# Substitutions in a minibinder against a Psychroserpens sorting domain

The starting design is a 94-residue minibinder modelled along two strand edges of its target, a T9SS type A sorting domain-containing protein from Psychroserpens. Structures and binding effects here all come from computer prediction, with none measured in a laboratory.

Target sequence: MTYNGLINLLTLNSPRPIDTIEVFNMLGQRIIGVDSQNTIQNIDMSNVQSGAYIVMVSIGDQTKAIRVIKQ

Starting design: GPPPLKLKVTKTLLVKGRELKKSVTIPDDEDPTVVMYSNKSIKKILKAGKTKIPYKFIVIKKKGKKKKEKIYAGTFDLTPKDAKDLLKYLKKLN

Co-folded model of the target and the binder:
């Protein structure tokens, strides 16, 4: 599968359907928001500026944080 | 309580309609960091004649007052043809 402008992807696979994925920069600004009903969700960060980010994954009443460092 | 939330995090490198994947499964009690490399960084590696594109996951587990770090690092190993094709694609993305 080839995406326009994309050569590398971050994918989350959850045991239960994902409700939301939100990406925040270090200033706390939300730069990406995805509503989902899928157990597998791609996150397109190809046009995001290099730096550090927090990916917040919400599934029911649970959340998980993933730190991303884009170089 | 709710069952532990175990996430599988996958870094995919797309090469001429093919997907190369590296994954780590993150237990509920571990905090992951994913290192992503930009198109510019990957292009630079390929222009240098290299065929190995790095990946890294860093996973931290707290044990009481201590932290334990696990690093999952390696390379996507491209054939010379895949590396040439990927570089050609990256040059078109200007």
């Amino acid at each position: 599968m080839t995406y326009n402008g994309l050569i590398n992807l971050l994918t989350l696979n959850s045991p239960r359907p994902i409700d939301t994925i939100e990406v925040f920069n270090m200033l706390g600004q939300r730069i990406i928001g995805v509503d989902s009903q899928n157990t597998i969700q791609n996150i397109d960060m190809s046009n995001v500026q290099s730096g550090a980010y927090i990916v917040m994954v919400s599934i029911g009443d649970q959340t998980k944080a993933i730190r991303v460092i884009k170089q | 309580g709710p069952p532990p939330l175990k996430l599988k995090v996958t870094k995919t490198l797309l090469v001429k309609g093919r997907e190369l994947k590296k994954s780590v499964t993150i237990p509920d009690d571990e905090d992951p960091t994913v290192v992503m490399y930009s198109n510019k960084s990957i292009k630079k590696i390929l222009k240098a004649g290299k065929t190995k594109i790095p990946y890294k996951f860093i996973v931290i587990k707290k044990k009481g007052k201590k932290k334990k770090e696990k690093i999952y690092a390696g390379t996507f190993d491209l054939t010379p043809k895949d590396a040439k094709d990927l570089l050609k694609y990256l040059k078109k993305l200007n």

The binder's first strand pairs with the target's I7, L9, T11 and N13 through backbone hydrogen bonds. Its third strand pairs with the target's R67, I69 and Q71. Binder loops reach the target's Q62 and K64, and both binder helices approach the target's N-terminal loop.

## D to Y at position 29

How does D to Y at position 29 alter the interaction with the target?

Prediction: The interaction is greatly diminished.

Both side chains only graze the target's K64, so the contacts do not explain the loss. The acidic binder loop may suit that lysine, or aspartate may help shape the turn. The binder keeps D29.

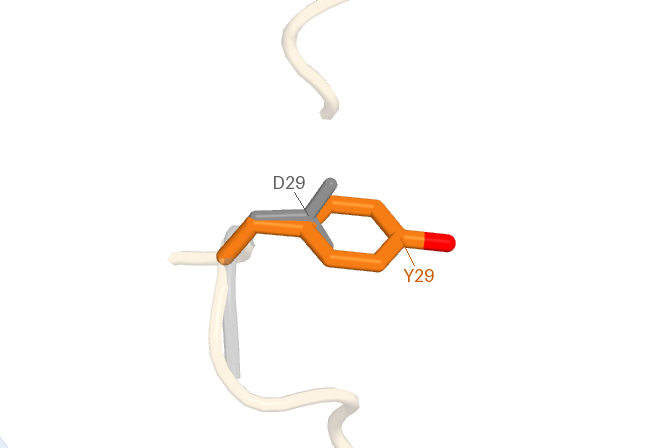
D to Y at position 29, with no target residue near enough to draw; close-ups show old side chains in gray, new ones in orange and target residues in blue. These views use one predicted model apiece and draw its polar contacts as dashes; a bond that most other predictions lack is treated as absent in the text.

## K to M at position 6 and T to N at position 10

What is the likely effect of K to M at position 6 with T to N at position 10?

Prediction: Likely no real change in binding.

The binder's loop position 6 skims the target's N13 and P15 either way. Its N10 keeps the backbone hydrogen bond to the target's T11 and adds some packing there. Strand pairing uses main-chain atoms, which may explain the tolerance. The starting design stays.

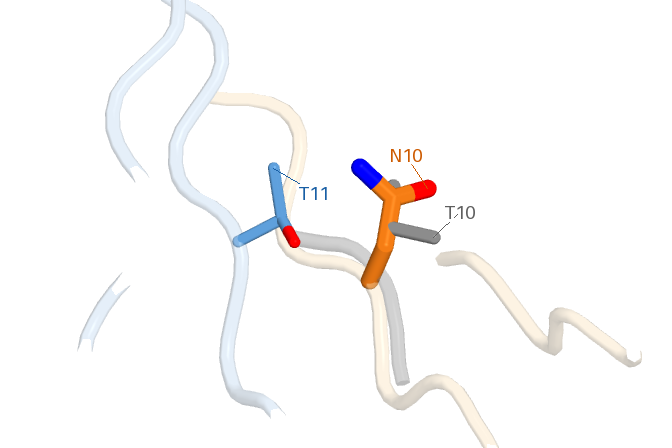
T to N at position 10, beside the target's T11.

## V to I at position 34 and L to H at position 93

Does V to I at position 34 with L to H at position 93 cost us any binding?

Prediction: No cost; binding holds.

Isoleucine, branched and strand-friendly like valine, preserves contact with the target's L10 and pairing with its R67 and I69, and also reaches its I66. Helix position 93 makes no lasting target contact in either form. Neither substitution is kept.

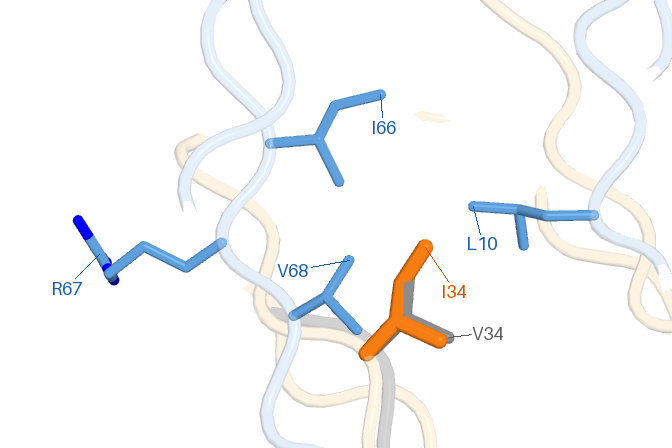
V to I at position 34, with the target's L10, I66, R67 and V68.

## Y to M at position 37 and L to Q at position 90

Does Y to M at position 37 with L to Q at position 90 damage binding?

Prediction: It doesn't; binding improves.

Like tyrosine, the binder's M37 lies against the target's Q71 and bonds through its backbone to the target's N8. Position 90 is clear of the target before and after. Elsewhere, the binder's K16 and L86 gain contact with the target's G5, while backbone bonds to its K64 and Q71 drop away. The binder may settle better, though neither substitution can be credited alone. This becomes the best design so far.

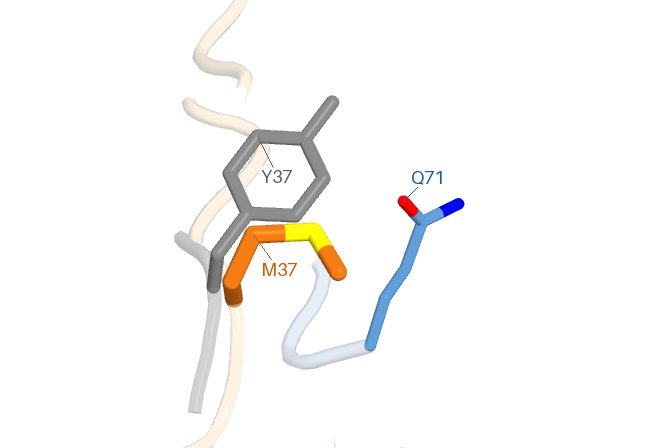
Y to M at position 37, beside the target's Q71.

## L to A at position 13

How does L to A at position 13 alter the interaction?

Prediction: The interaction is greatly diminished.

Leucine in the binder's first strand rests against the target's L6 and N8, whereas alanine meets its I7. The binder's neighboring L14 loses both packing and backbone pairing with that I7, despite some new contacts elsewhere. Leucine's bulk probably helps seat this end of the strand, and it stays.

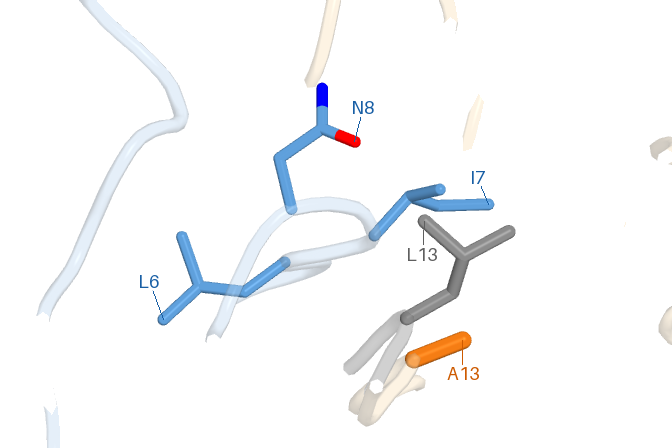
L to A at position 13, with the target's L6, I7 and N8.

## K to N at position 11

What is the likely effect of K to N at position 11?

Prediction: Likely a gain in binding.

Lysine in the first strand hydrogen-bonds to the target's N8, while asparagine only brushes the target's N8 and L9 in this model. The binder's N39 trades contact with the target's L6 for a bond to the backbone of its S46. These changes do not clearly explain the gain, though a shorter, uncharged side chain may fit more easily. N11 joins the best design so far.

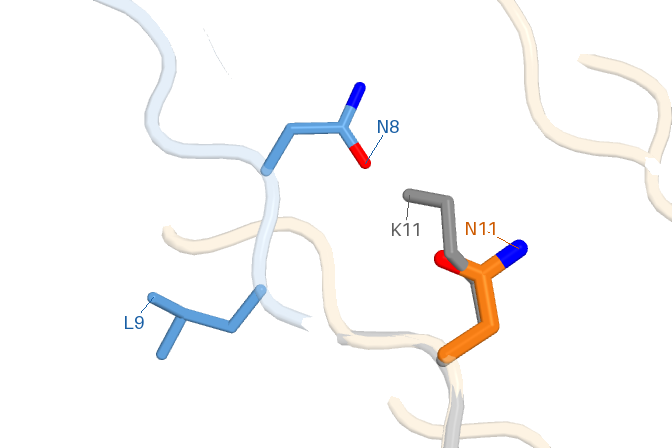
K to N at position 11, with the target's N8 and L9.

## T to S at position 10 and M to H at position 37

Does T to S at position 10 with M to H at position 37 cost us any binding?

Prediction: No cost; binding holds.

Serine maintains backbone pairing with the target's T11, and histidine takes methionine's place against its Q71. Both positions seem able to keep their contacts with varied side chains. Neither substitution is carried forward.

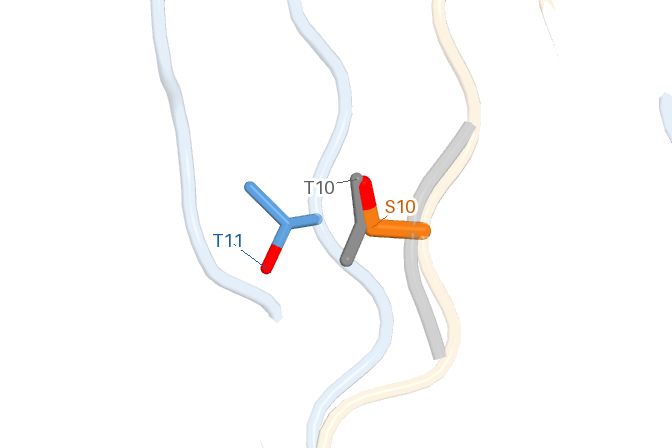
T to S at position 10, beside the target's T11.

## T to V at position 12 and N to S at position 39

Does T to V at position 12 with N to S at position 39 damage binding?

Prediction: It does; binding suffers badly.

The binder moves on the target. V12 lacks threonine's backbone pairing with the target's L9, and S39 meets the target's Y3 instead of bonding to its S46. The binder's L14 also loses hold of the target's I7. Removing threonine's hydroxyl or shortening the helix residue could each unsettle the fit. Both substitutions are dropped.

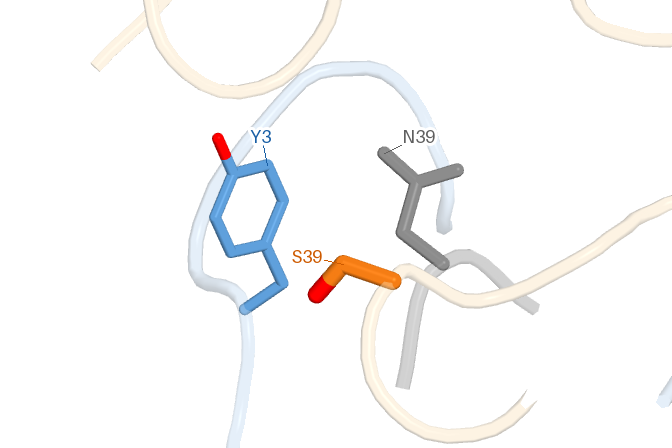
N to S at position 39, with the target's Y3 and the earlier binder superimposed on the mutant's pose.

## Y to F at position 89 and Q to L at position 90

How do Y to F at position 89 and Q to L at position 90 alter the interaction?

Prediction: The interaction is enhanced.

In the binder's second helix, tyrosine contacts the target's Y3 and N4 and bonds to that Y3's backbone. Phenylalanine gives up the bond and lies across the target's Y3, G5 and I7. The restored L90 also reaches that I7, which glutamine did not. Covering this nonpolar patch plausibly explains the gain. Both substitutions enter the best design so far.

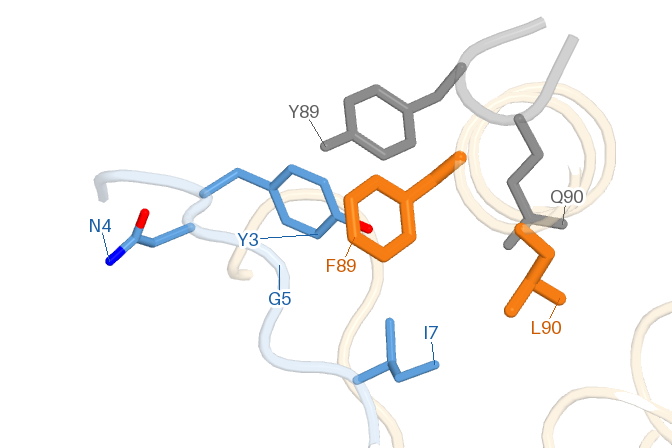
Y to F at position 89 and Q to L at position 90, with the target's Y3, N4, G5 and I7.

## N to V at position 11 and P to L at position 32

What is the likely effect of N to V at position 11 with P to L at position 32?

Prediction: Likely no real change in binding.

In the best design so far, N11 does hydrogen-bond to the target's N8. Valine's side chain cannot, so that bond appears dispensable. In the third strand, leucine matches proline's packing against the target's I66 and pairing with its R67. Neither substitution is kept.

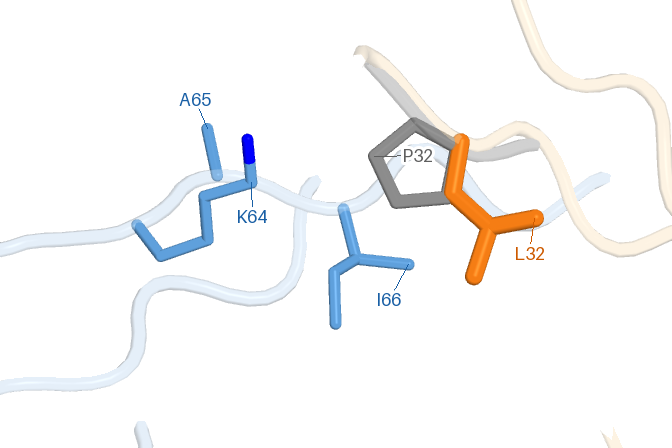
P to L at position 32, with the target's K64, A65 and I66.

## K to R at position 16 and P to L at position 27

Does K to R at position 16 with P to L at position 27 cost us any binding?

Prediction: No cost; binding holds.

Arginine keeps the loop's positive charge but touches the target's M1 in place of its Y3. L27 forms a backbone bond to the target's K64, which proline only skims. These loop adjustments seem peripheral, and neither is retained.

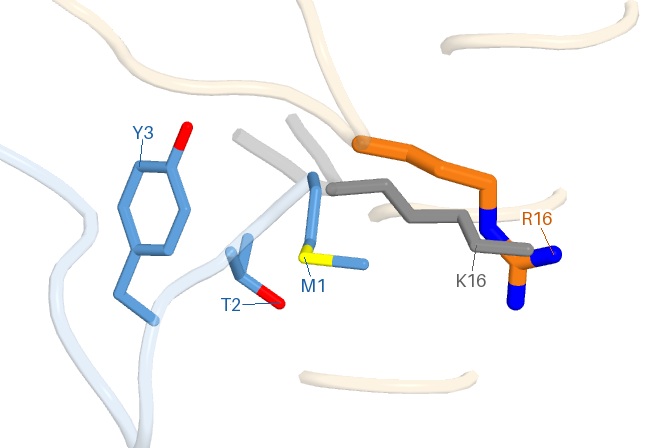
K to R at position 16, with the target's M1, T2 and Y3.

## G to A at position 17 and N to Y at position 39

Does G to A at position 17 with N to Y at position 39 damage binding?

Prediction: It does; binding suffers badly.

Alanine loses glycine's faint contact with the target's Y3. Tyrosine replaces asparagine's bond to the target's S46 backbone with packing and hydrogen bonds at the target's L6 and S46. However, the binder's N11 and T12 lose their bonds to the target's N8. The ring may crowd the site, or the loop may need glycine's flexibility. Both substitutions are dropped.

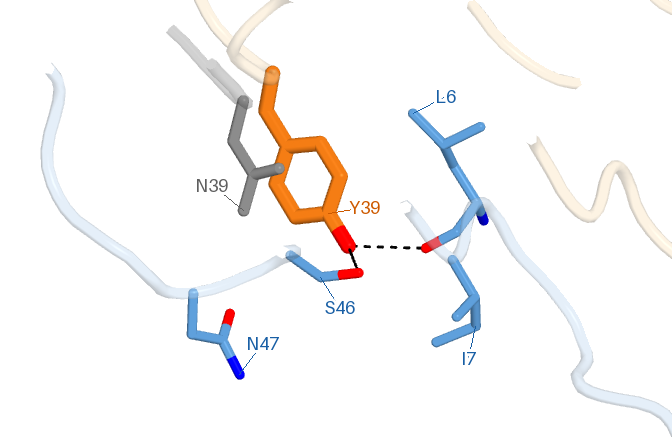
N to Y at position 39, with the target's L6, I7, S46 and N47.

## F to L at position 89

How does F to L at position 89 alter the interaction?

Prediction: It leaves the interaction essentially unaltered.

Leucine gives up the target's Y3 and G5 but stays against its I7, where the binder's L86 now joins in. Nonpolar cover of that isoleucine may matter more than an aromatic ring. F89 stays.

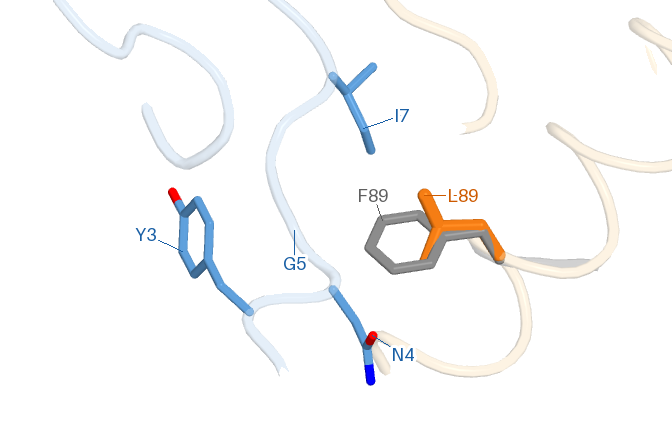
F to L at position 89, with the target's Y3, N4, G5 and I7.

## P to L at position 2 and L to N at position 90

What is the likely effect of P to L at position 2 with L to N at position 90?

Prediction: Likely a large loss in binding.

Proline touches the target's Q62, and leucine extends to its I59 and K64, but the binder repositions and its L5 leaves the target's P15 and I59. Polar N90 loses leucine's contact with the target's I7. Either the rearranged tail or the lost helix contact could be responsible. Neither substitution is kept.

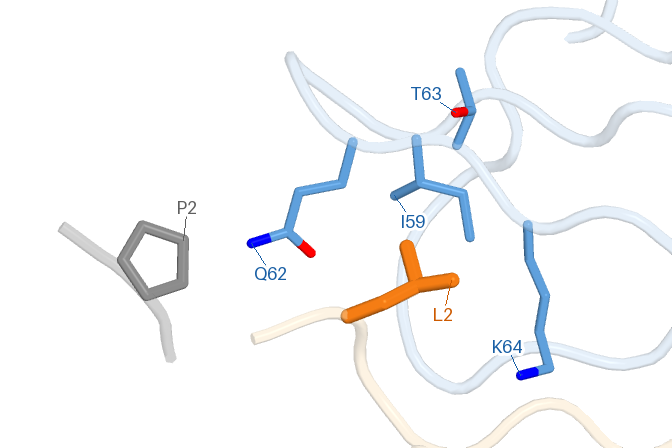
P to L at position 2, with the target's I59, Q62, T63 and K64 and the earlier binder superimposed on the mutant's pose.

## K to L at position 16 and V to Y at position 34

Does K to L at position 16 with V to Y at position 34 cost us any binding?

Prediction: Yes, much binding is lost.

Leucine exchanges lysine's contact with the target's Y3 for packing and a backbone bond at its G5. Tyrosine keeps valine's contacts, but the binder's nearby M36 loses the target's L10. The ring may be too large where isoleucine fits, although the loop substitution could also be responsible. Both are dropped.

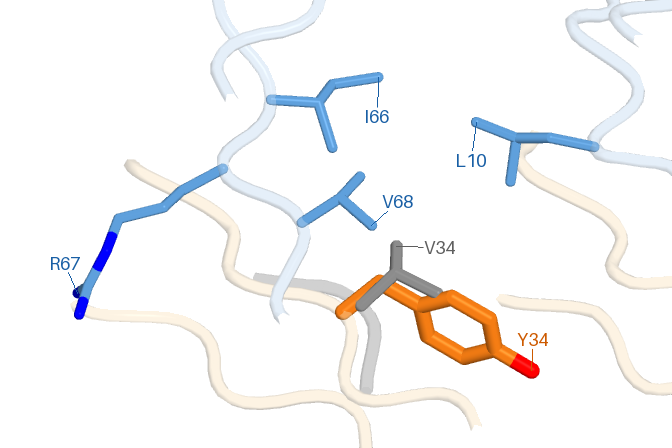
V to Y at position 34, with the target's L10, I66, R67 and V68.

## F to Y at position 89

Does F to Y at position 89 damage binding?

Prediction: It doesn't; binding is stable.

Tyrosine still covers the target's Y3 and I7, losing only its G5. This suggests that the earlier gain at positions 89 and 90 owes more to L90 than to removing the hydroxyl. F89 stays.

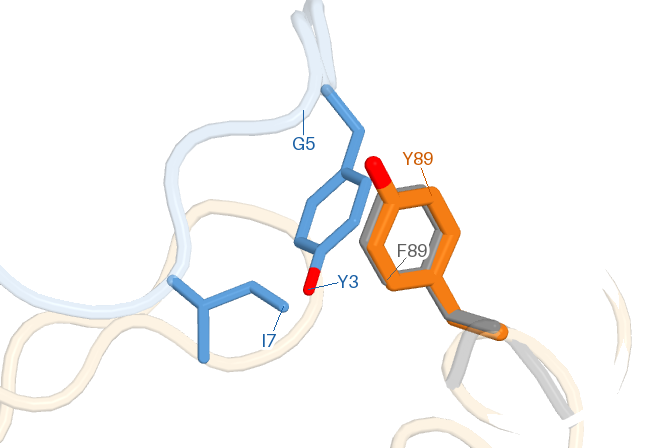
F to Y at position 89, with the target's Y3, G5 and I7.

## The best design overall

Final design: GPPPLKLKVTNTLLVKGRELKKSVTIPDDEDPTVVMMSNKSIKKILKAGKTKIPYKFIVIKKKGKKKKEKIYAGTFDLTPKDAKDLLKFLKKLN

This design carries N11, M37 and F89, with position 90 back at its original leucine. It is predicted to bind far better than the starting design, and its interface is modelled with confidence.

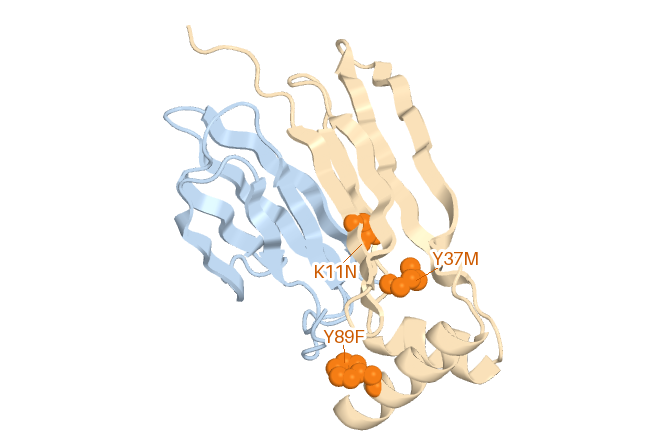
The final complex, with the target in pale blue, the binder in pale orange and side chains that differ from the start as orange spheres.

## What this target wants from a binder

The predictions favor backbone pairing on both sides: binder positions 8 to 14 along the target's I7 to N13, and positions 32 to 36 along its R67 to Q71. Nonpolar side chains accompany this pairing, including the binder's L14, M36 and valine or isoleucine at position 34. The binder's L5 and L7 extend the interface toward the target's P15 and K64.

They also favor covering the target's I7 with leucine at binder position 90 and phenylalanine, tyrosine or leucine at position 89. Asparagine is preferred to lysine at position 11, while positions 10, 32 and 37 tolerate some variety.

The clearest substitutions to avoid are alanine for the binder's L13 and tyrosine for its D29. Paired mutants suggest, less certainly, keeping the binder's P2, T12, G17 and N39, and avoiding leucine at position 16, tyrosine at 34 and asparagine at 90. New contacts at one position do not ensure better predicted binding, especially when the first strand loses its hold.